Client: The target is a KH domain-containing protein from Gloeobacterales: MVVNPDSVRPDYRQLTIFLVKPLLDSPEQLVVSSETTLGGRRIRLRIAFDGEDKGRVFGRGGRTINAIRALVECAGRAAEQDVNLEVYE

My starting nanobody is: QVQLVESGGGLVQAEGSLRLSCLVSGDVFNILFMGWYRQAPGKQREFVARITAYDATKYADSVRGRFTISKDNSKKTLYLQMGSLQPEDTAVYYCRLVSFRDYWGQGTQVTVSS

Consultant: Every structure and outcome here is predicted, and none comes from measurement.

Client: Numbering sequentially along each chain, binder Leu32 rests against target Val31, Ser33 and Arg46, while binder Lys58 forms a salt bridge with target Asp50. Is L32E+K58T predicted to gain affinity?

Consultant: No, predicted affinity falls, and no reliable pose emerges. Charging a hydrophobic contact and removing a salt bridge could both hurt.

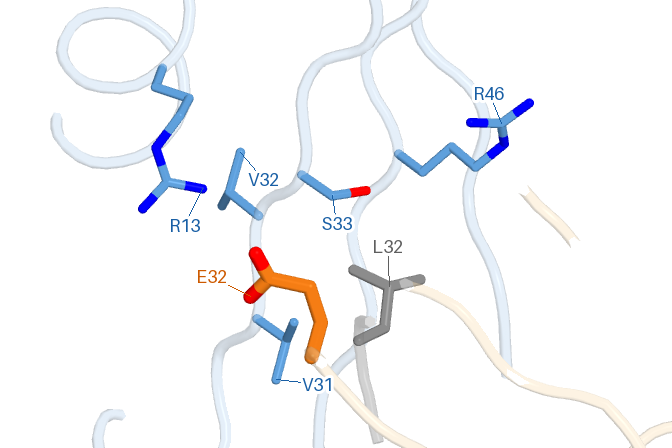
L32E near target Val31, Ser33 and Arg46, with the old side chain gray, the new orange and target residues blue. Here and below, any dashes link polar atoms that lie close in one sampled model; a bond that most other predictions lack is treated as absent in the text.

Client: Binder Thr52 touches target Val31, and binder Phe100 lies across target strand residues Ser33 to Glu35, Arg44 and Arg46. True or false: T52E+F100D is expected to favor binding.

Consultant: False; it is expected to disfavor binding. The placement becomes uncertain, perhaps because aspartate cannot replace a broad ring, though either edit may be responsible.

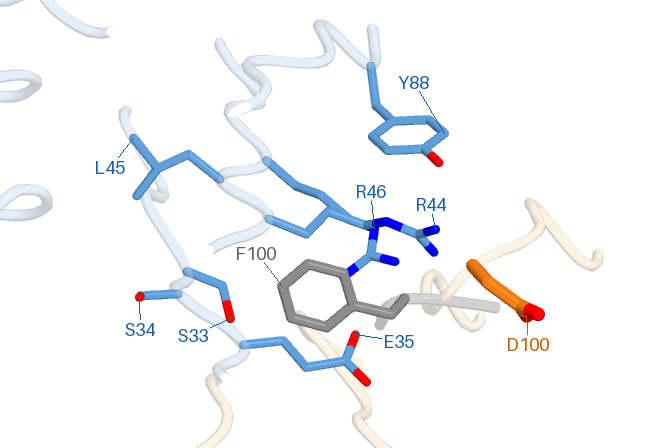
F100D near target Glu35, Arg44 and Arg46.

Client: Binder Asn30 hydrogen-bonds through its backbone to target Ser33 and also bonds to the target's Ser34 backbone. Is N30Q a gain or a loss?

Consultant: A predicted loss, with no dependable pose. Glutamine keeps the amide but adds a carbon, so reach probably matters.

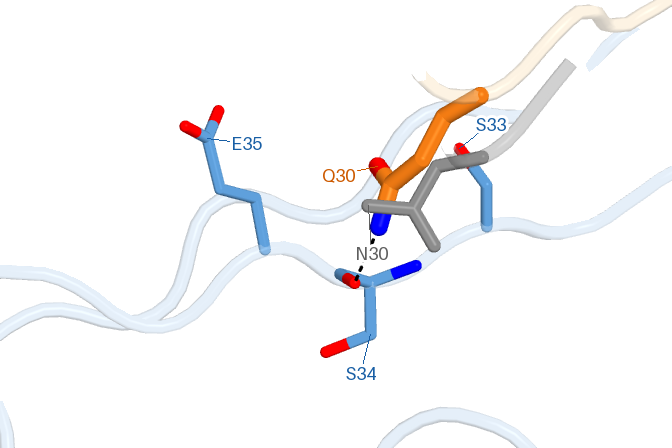
N30Q near target Ser33, Ser34 and Glu35.

Client: N30D+T52K alters the binder's contacts with those serines and target Val31. Is it worth synthesizing?

Consultant: No, it is predicted to bind worse, and its position is unresolved. Aspartate lacks asparagine's side-chain hydrogen-bond donor, and lysine may fit poorly beside Val31.

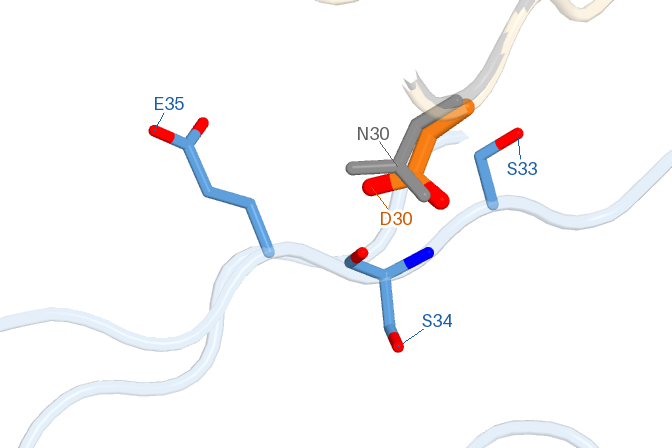
N30D, laid onto the earlier design's pose, near target Ser33, Ser34 and Glu35.

Client: Binder Lys58 pairs with target Asp50, binder Phe100 covers the strands, and binder Arg101 only grazes target Arg46. Is K58N+F100E+R101Q worse than the running best?

Consultant: Yes, it is predicted to be worse, without a convincing pose. Losing the salt bridge, the ring or both is a plausible cause.

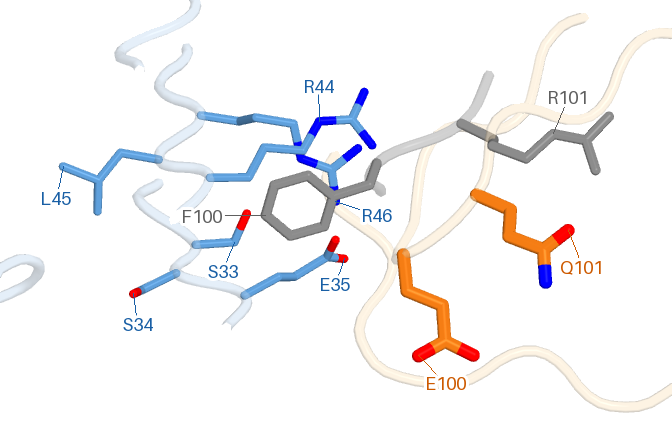
F100E+R101Q near target Glu35, Arg44 and Arg46.

Client: K58V+S99K replaces the same partner of target Asp50, plus binder Ser99, whose backbone bonds to target Arg46. Is this mutant expected to stick better?

Consultant: No, modelled binding worsens and no clear arrangement appears. The missing charge pair is again a suspect, though the new lysine may contribute.

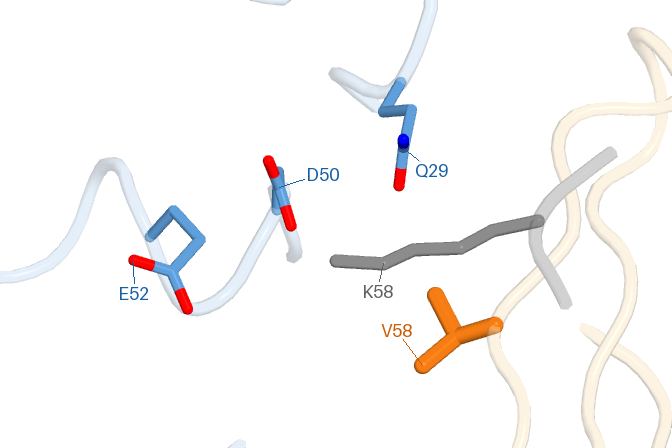
K58V near target Gln29, Asp50 and Glu52.

Client: Binder Asn30 bonds to the target serines, and binder Arg101 brushes target Arg46. Does N30L+R101Q raise computed affinity?

Consultant: No, computed affinity drops and the pose is doubtful. Leucine's side chain cannot hydrogen-bond, which fits a preference for asparagine here.

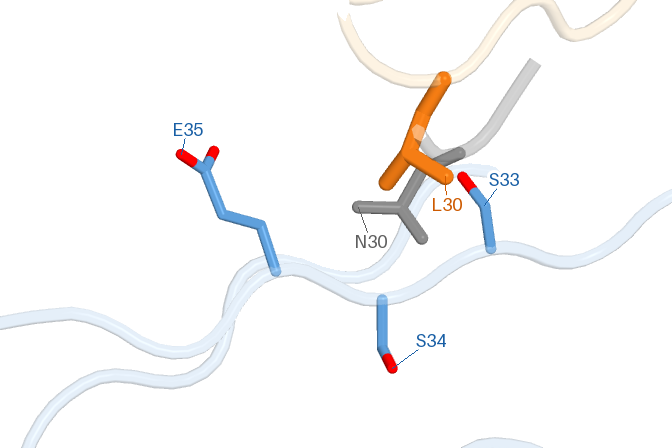
N30L near target Ser33, Ser34 and Glu35.

Client: Binder Tyr54 hydrogen-bonds to target Arg13 and touches Val31, while binder Thr57's backbone bonds to target Gln29. True or false: Y54R+T57L favors predicted binding.

Consultant: False; predicted binding suffers, with no trustworthy pose. The new arginine may repel target Arg13, but its effect is not isolated.

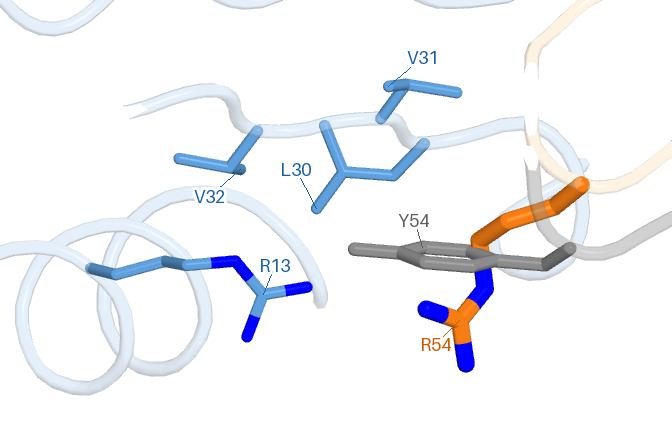
Y54R near target Arg13 and Val31.

Client: T52N+F100Y changes the binder's threonine against target Val31 and its ring across the strands. Is that a gain or a loss?

Consultant: A predicted gain, so this mutant becomes the running best. Binder Asn52 keeps the Val31 contact and hydrogen-bonds to the target backbone at Glu28 and Gln29, while binder Tyr100 bonds to target Glu35. Elsewhere, binder Lys58 gains a salt bridge to target Glu52, and binder Asn30 loses its bond to target Ser33. The added polar contacts may explain the gain, but neither edit earns the credit alone.

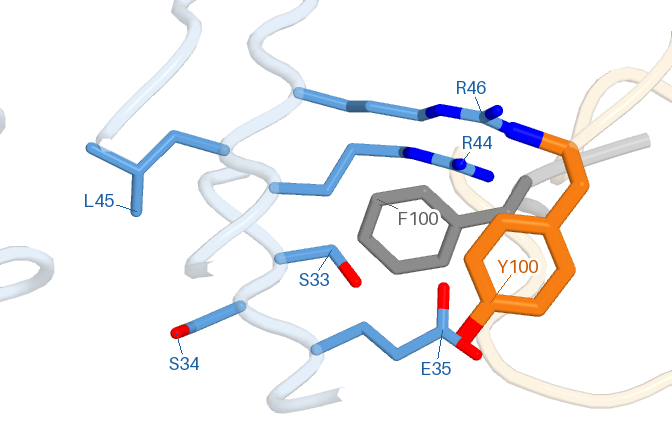
F100Y near target Glu35, Arg44 and Arg46.

Client: Binder Leu32 now nestles among target Val31, Arg46, Ala48 and Tyr88. Is L32A worth making?

Consultant: No, it is expected to bind far worse, and no credible pose remains. Alanine is probably too small to fill this largely nonpolar patch.

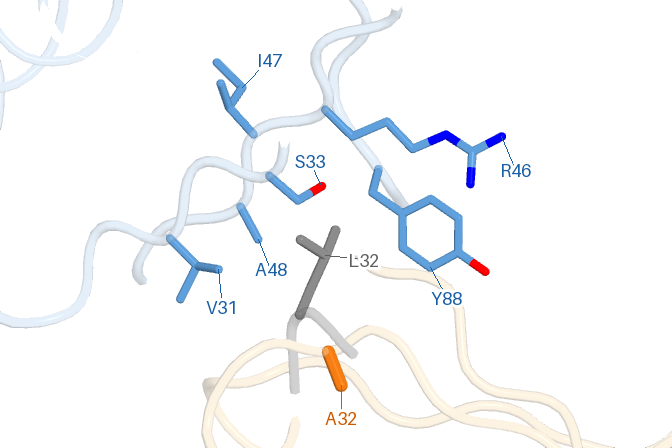
L32A near target Val31, Arg46, Ala48 and Tyr88.

Client: L32I replaces the same leucine on that patch. Is it worse than the running best?

Consultant: Yes, the prediction is worse. Isoleucine touches target Val31, Ser33 and Arg46 but misses Ala48 and Tyr88, suggesting that branching nearer the backbone fits less well.

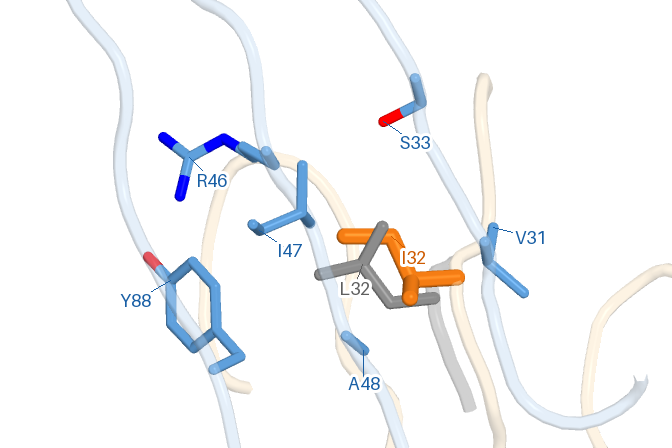
L32I near target Val31, Arg46, Ala48 and Tyr88.

Client: Binder Ala53 scarcely reaches target Val31. Is A53P expected to make the binder stick better?

Consultant: Yes, predicted binding improves, and the edit is carried forward. Binder Pro53 sits against Val31, binder Asn30 gains contacts with target Ser33 and Ser34, and binder Phe33 meets target Tyr88, although the bridge to target Glu52 goes. Proline may add nonpolar contact while steadying the CDR2 loop.

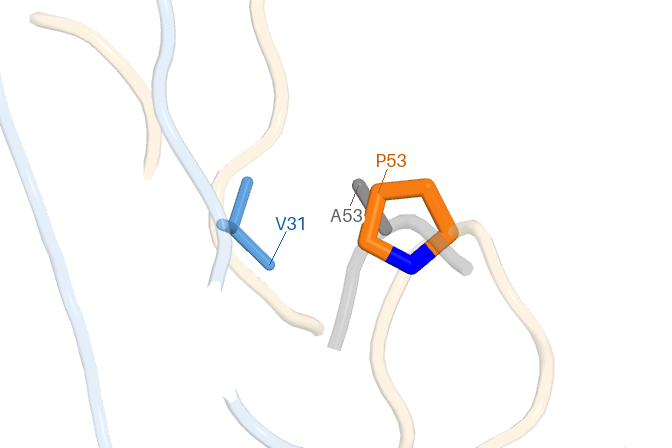
A53P near target Val31.

Client: Binder Phe33 touches target Tyr88, binder Asn52 bonds to the target's Glu28 backbone, and binder Tyr100 contacts target Glu35 and Arg46. Is F33L+N52Y+Y100Q a predicted gain in affinity?

Consultant: No, predicted affinity falls sharply, leaving the pose undetermined. Two contacting rings disappear and a bulky one replaces a small amide; any of these could spoil the fit.

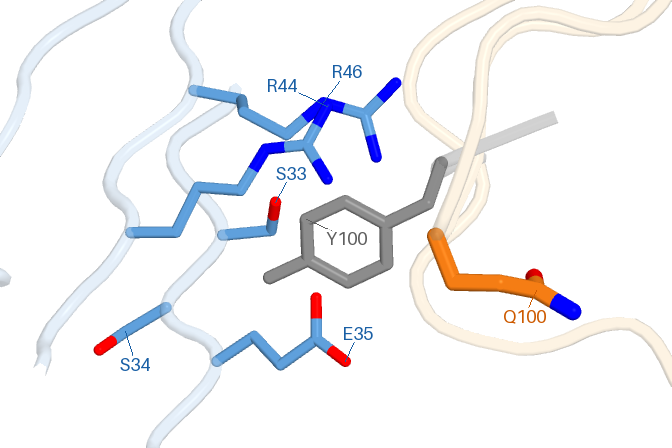
Y100Q near target Glu35, Arg44 and Arg46.

Client: Binder Phe29 has no lasting target contact, binder Arg96 hydrogen-bonds to target Tyr88, and binder Tyr100 bonds to the target's Glu35 backbone. True or false: F29S+R96M+Y100F favors modelled binding.

Consultant: True; modelled binding improves greatly, making this the running best. Binder Phe100 spreads over target Ser33 to Glu35 and Arg44 to Arg46, while binder Ser29 and Met96 make no persistent contact. Binder Asp102 gains a salt bridge with target Arg46 and binder Asn30 regains its Ser33 bond, though binder Leu32 leaves target Tyr88 and binder Arg50 releases target Gln29. Removing Arg96's charge might ease the approach to target Arg46, but the three effects cannot be separated.

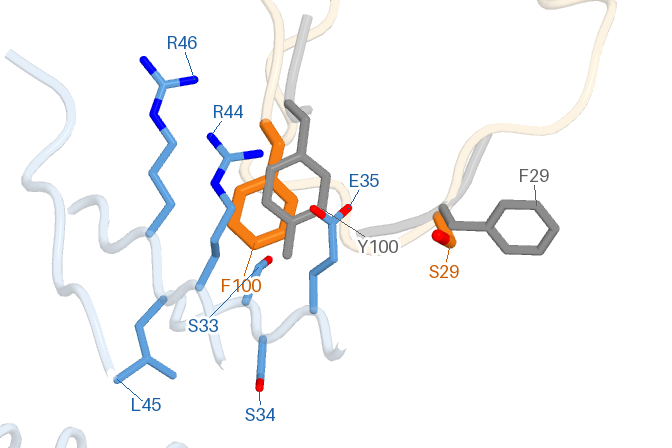
Y100F+F29S with target Ser33 to Glu35 and Arg44 to Arg46.

Client: Binder Leu32 now contacts target Val31, Arg46, Ile47 and Ala48. Is L32E alone a gain or a loss?

Consultant: A predicted loss. Glutamate makes a salt bridge with target Arg46 and a hydrogen bond to Ser33, but misses Ile47 and Ala48, and binder Asn30, Phe33 and Pro53 each lose a contact. The new polar bonds apparently cannot repay the lost packing and the cost of taking a charge out of water.

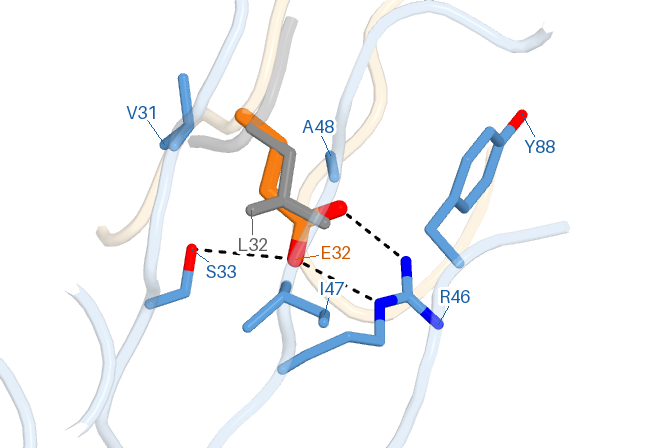
L32E near target Val31, Ser33, Arg46 and Ala48.

Client: Binder Ala56 leans on target Glu28. Is A56R worth synthesizing?

Consultant: No, it is predicted to bind worse. Arginine still touches Glu28 but forms no salt bridge despite the opposite charge. The contacts do not explain the decline.

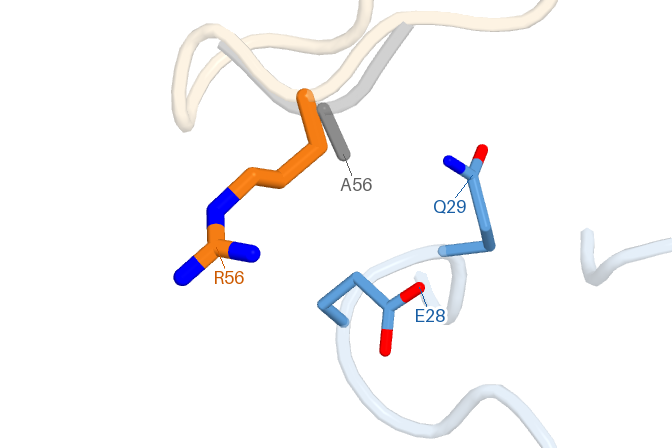
A56R near target Glu28 and Gln29.

Client: Binder Leu32 and Tyr54 both touch target Val31, and binder Phe100 spans the strands. Is L32I+Y54D+F100W worse than the running best?

Consultant: Yes, it is predicted to be far worse. Binder Ile32 retains only target Val31 and Arg46, and binder Asp54 merely skims target Glu28. Binder Trp100 bonds to target Glu35 but leaves Ser33 and Ser34, where binder Asn30 also loses contacts. Poorer packing at several sites probably adds up.

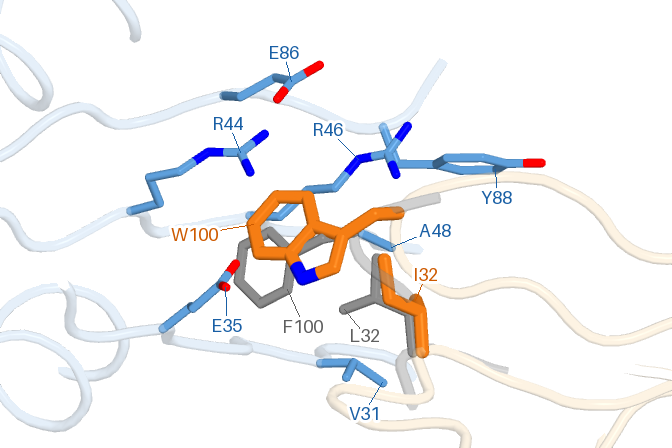
F100W+L32I near target Val31, Glu35, Arg44 and Arg46.

Client: Which design is best overall?

Consultant: The one carrying F29S+T52N+A53P+R96M, which has a confidently modelled interface and is predicted to bind far better than the start: QVQLVESGGGLVQAEGSLRLSCLVSGDVSNILFMGWYRQAPGKQREFVARINPYDATKYADSVRGRFTISKDNSKKTLYLQMGSLQPEDTAVYYCMLVSFRDYWGQGTQVTVSS

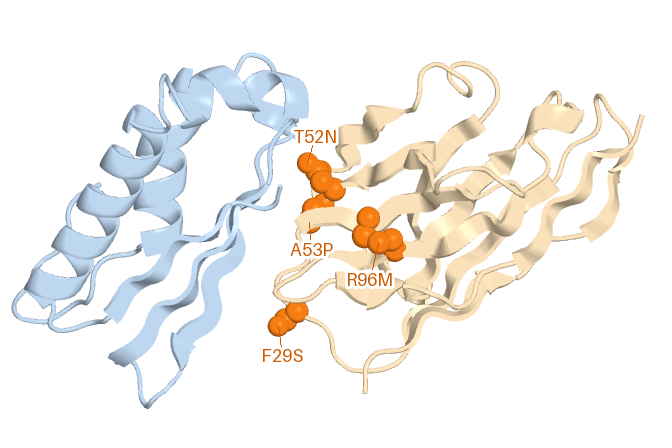
The final complex, with the target pale blue, the binder pale orange and side chains that differ from the start as orange spheres.

Client: What does this target want from a binder?

Consultant: The predictions favor close packing on its strands, flanked by hydrogen bonds to its backbone. On the binder, that means asparagine at 30 for the target serines, leucine at 32 for the patch around target Val31 and Ala48, and an aromatic ring at 100, phenylalanine in the best design. Proline is favored at 53. The best design also uses Phe33 for packing, Asn52 for a bond to the target backbone, and Lys58 and Asp102 for salt bridges to target Asp50 and Arg46, though no mutant isolates these.

The predictions argue against shrinking, rebranching or charging binder Leu32, lengthening Asn30, or placing arginine at 56. A nearby opposite charge on the target is not enough reason to give up a nonpolar contact.